# Interface substitutions in a nanobody designed against endoribonuclease YbeY

The target was endoribonuclease YbeY from the Parcubacteria group, a member of an enzyme family involved in ribosomal RNA maturation. The site consisted mainly of helices and loops, and combined acidic side chains with aromatic residues and histidines.

Target sequence: MPPFTLSTTIKNYPKQIPYETIKNDILGKRYSLSFTLVGKNRAQKINQTTRKKDYAPNVLSFPLDINCGEIVLCPEVARPEAKDFSLTKDGYIAFLFIHGLLHLKGYDHGDTMEKLERRYVSKYSLV

Starting nanobody: EVQLVESGGGVVQPGGSLRLSCVASRITYGIYRMAWYRQTPGNQRDWLATISVSGDTNYADSVKGRFTVSRDNAKNTVYLQMNSLRPEDTALYYCRDPFSGYWGQGTLVTVSS

Predicted structure:
């Protein structure tokens, strides 16, 4: 399994975000991550299939094995939400990616996870 | 998975106050970053305030100084304290978890004499 794969069915996503570098920093180089960028309809279909939910999510993460996982991110859902959380569109997408990585590393929502998110967003100047 | 229920709306005179509540259920690891929105008929939902897990807050200019968001993590509840209410604050009020795509039914606030 390759350590990092980026797949996309969409053209409009932030290409300047160093996704693989961030993944290696959080999960390590030996972790095999499949990162998929999708449109709203596909995001909704994946959510229906995997979680039985009827909405298009901004991000999903799936631990597949001890050193293997998946992140699915929908920029179309994410970008309109960015200003509500005082982030740029690219910054919010990076935040959601980092959020997914931290879940795959085994963190749950809480103060520790929030501090790590802020730290990584700051480390990579993602605003 | 997560279910959010808003309450505390009602009818109040201009200059009055209300406290809204947002209770989360079906939570595995507590409520996370939360936000309040409002909507008037025929318009998009307007963002009002966000509160982080640690309690850091951010507000829209239209409500800054009049509204205060707070949280009680033990009760999985987020609050919106609304003071100095104006007729233009009349709306249906919603809370939202950014990692949930669902909107609740909301709680109606009416500001009129």
């Amino acid at each position: 399994m390759p350590p990092f794969t980026l797949s996309t069915t969409i053209k409009n996503y932030p290409k300047q975000i160093p996704y693989e570098t961030i993944k290696n920093d959080i999960l390590g180089k030996r972790y095999s991550l499949s990162f998929t960028l999708v449109g709203k309809n596909r995001a909704q279909k994946i959510n229906q299939t995997t979680r039985k939910k009827d909405y298009a999510p901004n991000v999903l993460s799936f631990p597949l094995d001890i050193n293997c996982g998946e992140i699915v991110l929908c920029p179309e859902v994410a970008r309109p939400e960015a200003k509500d959380f005082s982030l740029t569109k690219d910054g919010y997408i990076a935040f959601l990616f980092i959020h997914g990585l931290l879940h795959l590393k085994g963190y749950d929502h809480g103060d520790t996870m929030e501090k790590l998110e802020r730290r990584y967003v700051s480390k990579y100047s993602l605003v | 998975e997560v279910q959010l229920v808003e309450s505390g709306g009602g009818v109040v005179q201009p200059g009055g106050s209300l406290r809204l509540s947002c209770v989360a259920s079906r939570i595995t690891y507590g409520i996370y970053r939360m936000a309040w929105y409002r909507q008037t008929p025929g318009n998009q939902r307007d963002w009002l305030a966000t509160i982080s897990v640690s309690g850091d807050t951010n507000y829209a200019d239209s409500v800054k100084g009049r509204f205060t968001v707070s949280r009680d993590n033990a009760k999985n509840t987020v609050y919106l304290q609304m003071n100095s209410l104006r007729p233009e604050d009349t709306a249906l009020y919603y809370c939202r978890d950014p990692f949930s795509g669902y909107w609740g039914q909301g709680t109606l606030v009416t500001v009129s004499s």

All structures were computed, and every binding outcome was inferred from them without measurement. Residues were numbered sequentially along each chain, not by an antibody scheme. Each variant was made by substituting nanobody residues in the current lead, the best design up to that point.

## CDR2 and CDR3 at the acidic helices

V53→Y and D56→R in CDR2, together with P98→Y in CDR3, gave a variant that scored far above the starting design. Y98 kept proline's contacts with target N58 and F85, added packing against E81 and D84, and hydrogen-bonded to D84. Y53 lay against target G110 and D111 as valine had, while R56 replaced a salt bridge to target R118 with a like-charge pairing. Y98 offered a plausible explanation, although no substitution was isolated. All three were carried forward.

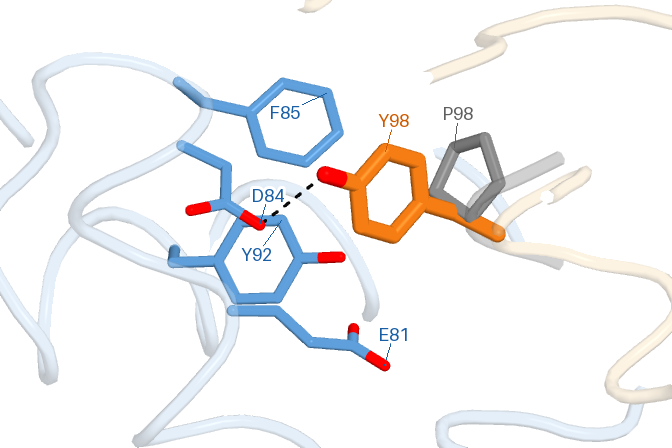
P98→Y beside target E81, D84, F85 and Y92, with the old side chain in gray, the new one in orange and target residues in blue. These views use one predicted model apiece and draw its polar contacts as dashes; some don't hold up in repeat predictions, and the text doesn't count them.

With Y98→K, predicted binding was greatly reduced. Lysine formed salt bridges with target E81 and D84 but no longer packed against D84 or F85. This patch appeared to suit a broad ring better than a flexible, complementary charge.

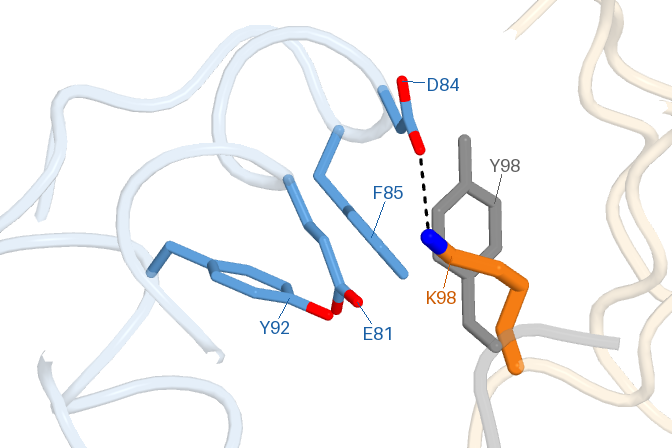
Y98→K beside target E81, D84, F85 and Y92.

N58→V in the nanobody's CDR2 improved the modelled interface and entered the current lead. A hydrogen bond to target S86 gave way to marginal contact with D84 and S86, and a few contacts elsewhere disappeared. These changes did not explain the gain.

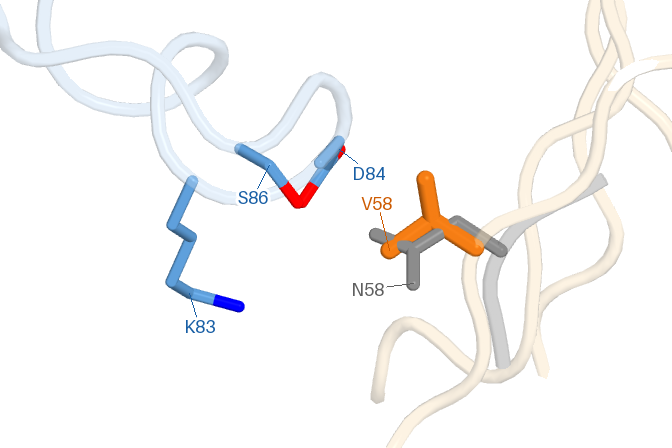
Nanobody N58→V near target K83, D84 and S86.

## The CDRs around target H109, E114 and F85

The CDR1 variant Y32→Q scored far below the current lead. Tyrosine had rested against target H99, H109, G110, M113, E114 and E117, hydrogen-bonding to E117 and the E114 backbone. Glutamine reached only target H109, G110 and M113, suggesting that it was too small to span this pocket.

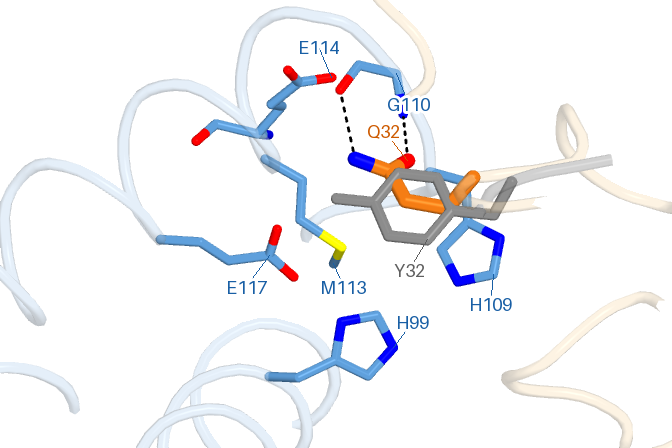
Y32→Q among target H99, H109, G110, M113, E114 and E117.

S54→L in CDR2 was predicted to bind more weakly. Leucine packed against target D111, E114 and K115 and kept the backbone hydrogen bond to E114, but lost serine's side-chain bond to it. A small hydroxyl-bearing residue probably suited this charged surface better than a hydrocarbon.

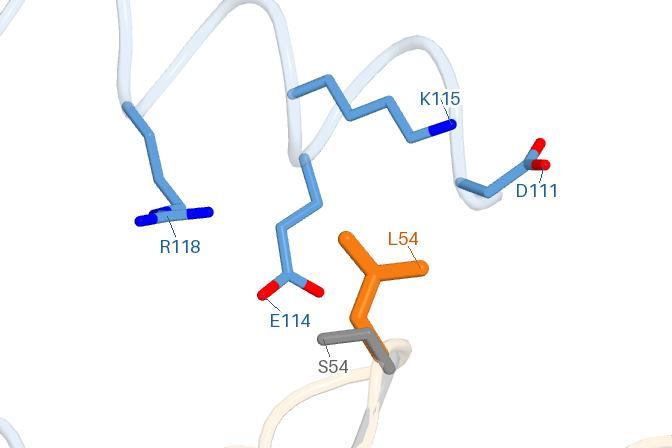
S54→L near target D111, E114, K115 and R118.

When Y53→V, R56→S and Y98→P were combined, the modelled interface deteriorated sharply. The nanobody could not be placed reliably, so its contacts could not be interpreted. Two substitutions restored starting residues, consistent with a contribution from one or both tyrosines.

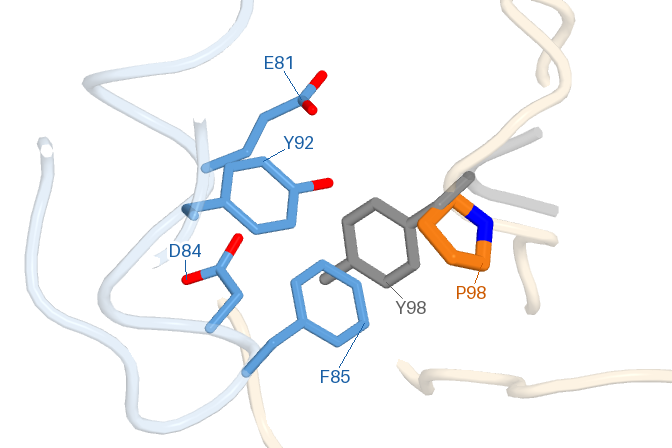
Y98→P beside target E81, D84, F85 and Y92.

Y32→F was expected to be a much weaker binder. The ring kept the same packing partners, but removing the hydroxyl eliminated the hydrogen bonds to target E117 and the E114 backbone. Nanobody F99 also lost contact with target F95 and L96. The hydroxyl therefore appeared to be an anchor that packing alone could not replace.

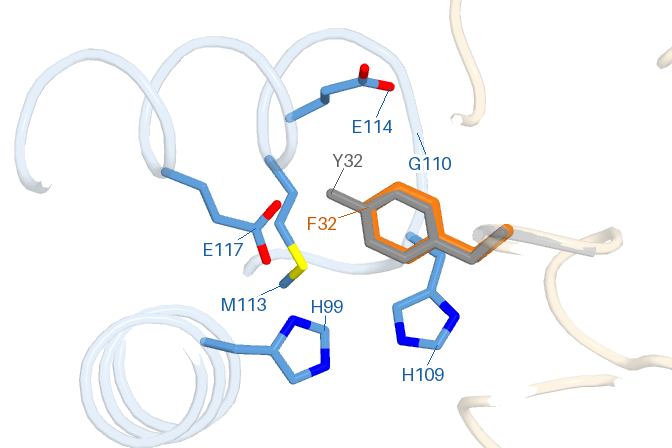
Y32→F among target H99, H109, G110, M113, E114 and E117.

V58→F in CDR2 scored below the current lead. Phenylalanine packed against target F85 and S86, whereas valine had only grazed D84 and S86. The added bulk may have been awkward here, but the contacts showed no clear cause.

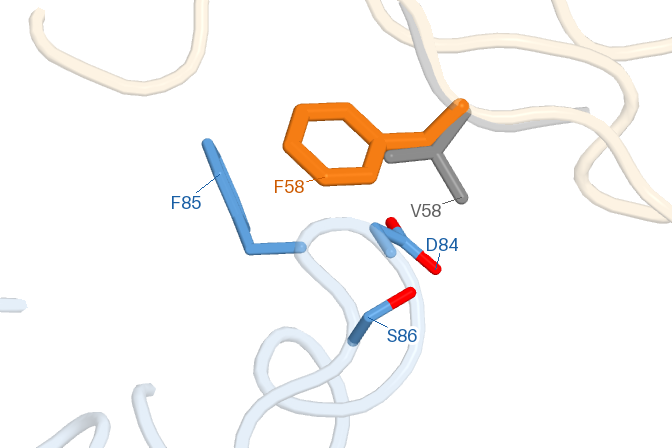
V58→F near target D84, F85 and S86.

Together, Y53→E, R56→K and Y98→P greatly reduced predicted binding. The nanobody shifted on the target: its E53 met target R118, its K56 found no stable partner, and its P98 lay against target F85, Y92 and F95, without tyrosine's bond to D84. Nanobody Y32 lost target H99, H109 and G110, a probably costly displacement that could not be assigned to one substitution.

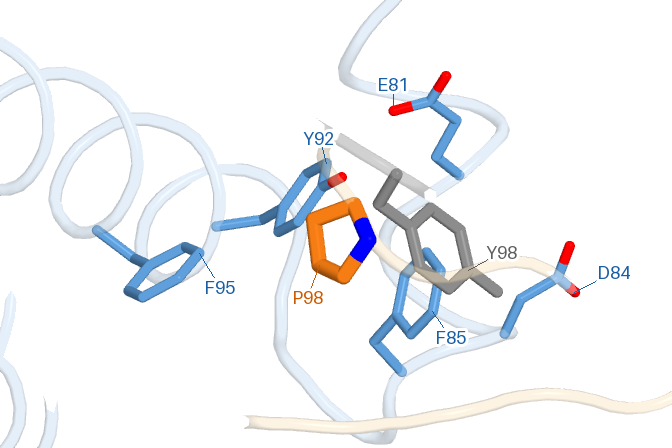
Y98→P with target E81, D84, F85, Y92 and F95.

The Y32→E variant was predicted to bind far more weakly. Its placement was too uncertain to assign contacts. Replacing the ring and hydroxyl with a carboxylate near target E114 and E117 presumably added repulsion to a loss of packing.

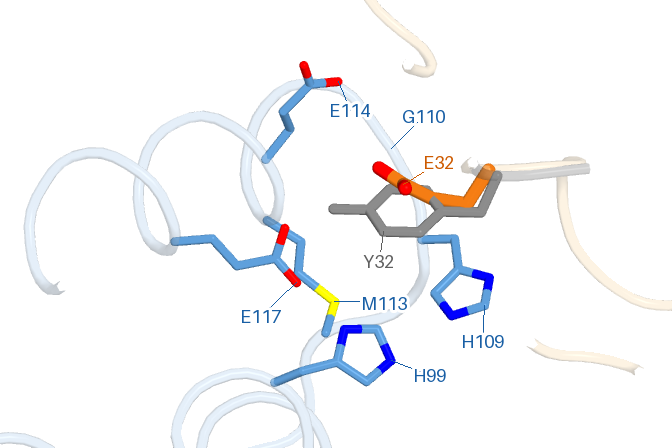
Y32→E with target H99, H109, G110, M113, E114 and E117.

A variant carrying R56→Y, Y98→F and F99→Y scored far below the current lead. No dependable binding geometry emerged. F98 lacked the hydroxyl available to bond with target D84, while Y99 added one to a ring that had lain against target F95, L96, H99 and H109. Either change, or that at position 56, could have been responsible.

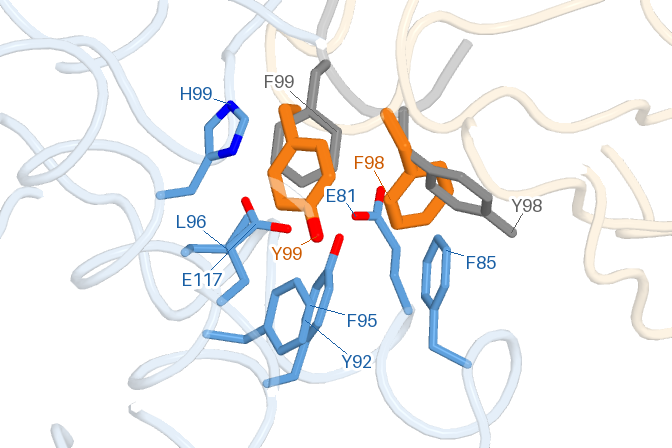
Y98→F and F99→Y with target E81, F85, Y92, F95, L96, H99 and E117.

## CDR3 beside the target K53–Y55 loop

Y102→R left predicted binding essentially unchanged and was not retained. Tyrosine's hydrogen bond and packing with target K53 were exchanged for packing against target Y55, apparently an even trade.

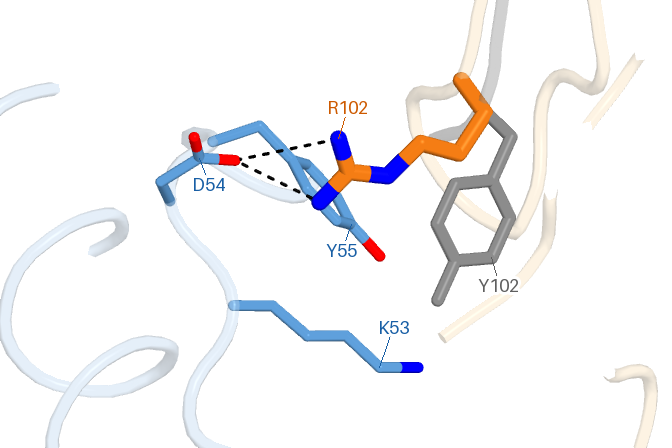
Y102→R near target K53, D54 and Y55.

G101→R scored about level with the current lead, which kept its glycine. Both residues only brushed target Y55, so the longer side chain seemed to find nothing useful to engage.

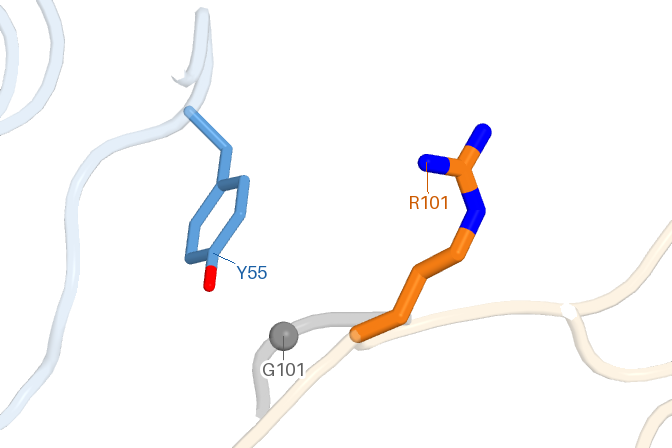
G101→R near target Y55.

## CDR1 and its neighbors between target F85 and E117

With R33→V in CDR1, the modelled interface deteriorated. Arginine had packed against target F85 and F95 and formed a salt bridge with E117. Valine retained only the F85 contact, probably because it was too short to reach the others.

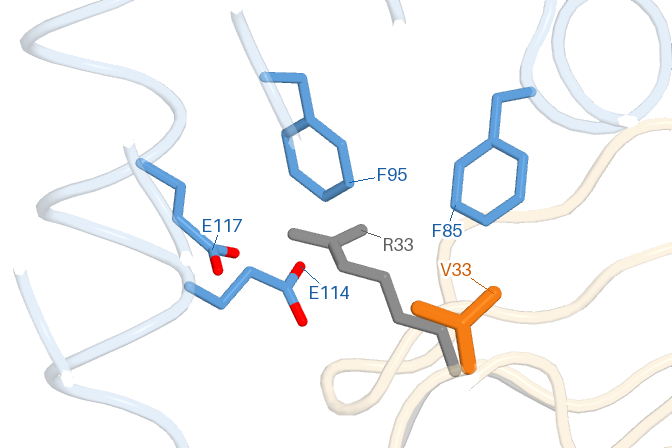
R33→V near target F85, F95, E114 and E117.

Predicted binding was greatly reduced by Y32→W. Tryptophan lay against target F95, H99 and H109, without tyrosine's hydrogen bonds to E114 and E117. Nanobody R33 lost its salt bridge, and nanobody F99 lost target F95 and L96. The larger ring seemed both to miss the polar anchor and to disturb its neighbors.

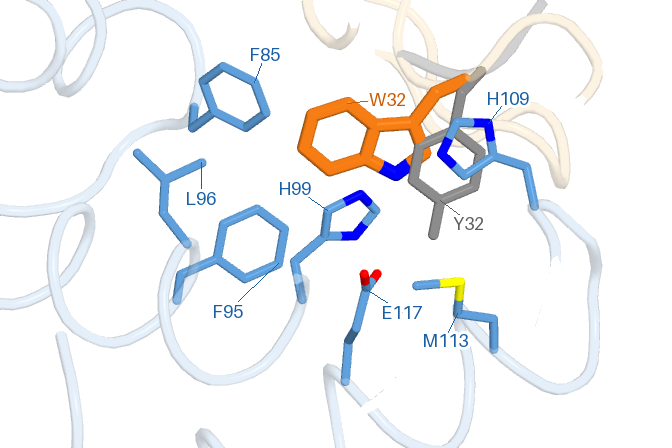
Y32→W among target F85, F95, L96, H99, H109, M113 and E117.

R33→Y was predicted to bind more tightly and became the current lead. Tyrosine preserved packing against target F85 and F95 while giving up the salt bridge to E117. Since valine had also lost that bridge, the comparison suggested that reaching both phenylalanines mattered more than charge, and that a ring suited them well.

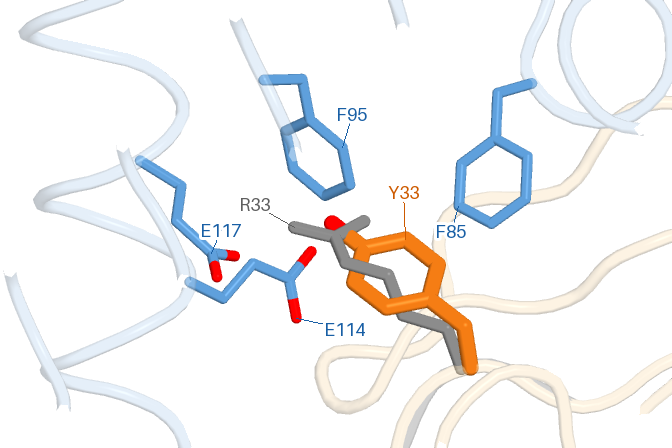
R33→Y near target F85, F95, E114 and E117.

Y32→W, combined with T50→L and R56→Q in CDR2, was expected to give a much weaker binder. W32 again lacked tyrosine's hydrogen bonds, and it contacted target F95 and L96 in place of nanobody F99. L50 lost threonine's bond to the target D84 backbone. Q56 replaced the like-charge pairing with a hydrogen bond to target R118, but any benefit was apparently outweighed. The result resembled that of Y32→W alone.

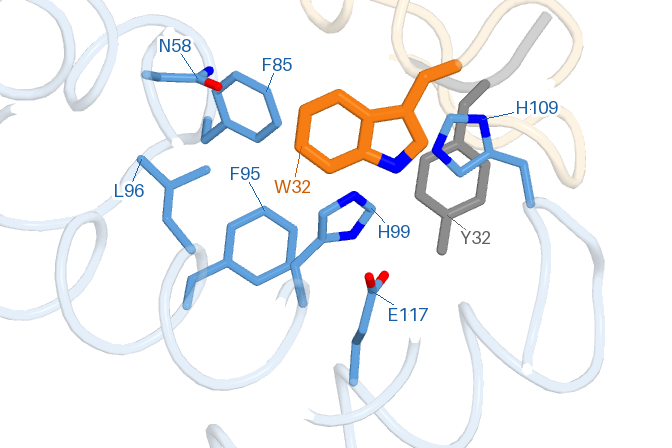
Y32→W among target N58, F85, F95, L96, H99, H109 and E117.

## The interface as a whole

The best design carried R33→Y, V53→Y, D56→R, N58→V and P98→Y. It scored far above the starting nanobody, and its interface was predicted with confidence.

Final nanobody: EVQLVESGGGVVQPGGSLRLSCVASRITYGIYYMAWYRQTPGNQRDWLATISYSGRTVYADSVKGRFTVSRDNAKNTVYLQMNSLRPEDTALYYCRDYFSGYWGQGTLVTVSS

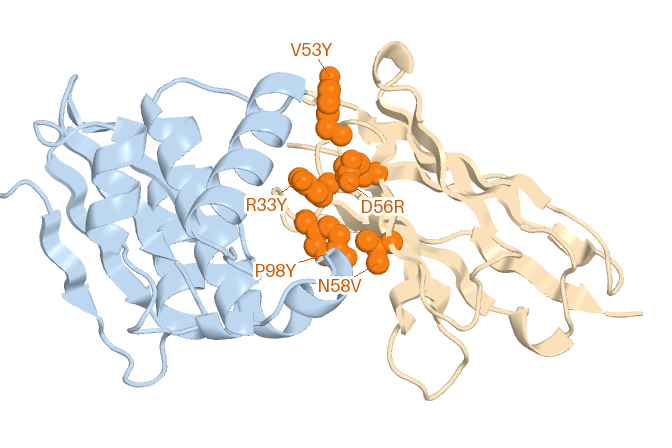
The final complex, with the target in pale blue, the nanobody in pale orange and side chains that differ from the start as orange spheres.

The predictions favored an interface carried by three nanobody tyrosines. Y32 supplied a ring against target H99 and H109 and a hydroxyl for E117 and the E114 backbone, and glutamine, phenylalanine, glutamate and tryptophan all scored far below it. Y33 spanned target F85 and F95, while Y98 combined packing along target E81, D84 and F85 with a hydrogen bond to D84.

Around these, the predictions favored serine over leucine at nanobody position 54, facing target E114, and compact valine over asparagine or phenylalanine at 58. Nanobody T50, Y53, R56 and F99 made contacts but were changed only in combination, leaving their individual requirements unresolved. Positions 101 and 102 accepted arginine without predicted gain. The changes to avoid, according to the models, were removing hydroxyls that bonded to the target's acidic residues, trading ring packing for charge at 98, shortening the side chain at 33, and adding bulk at 32, 54 or 58.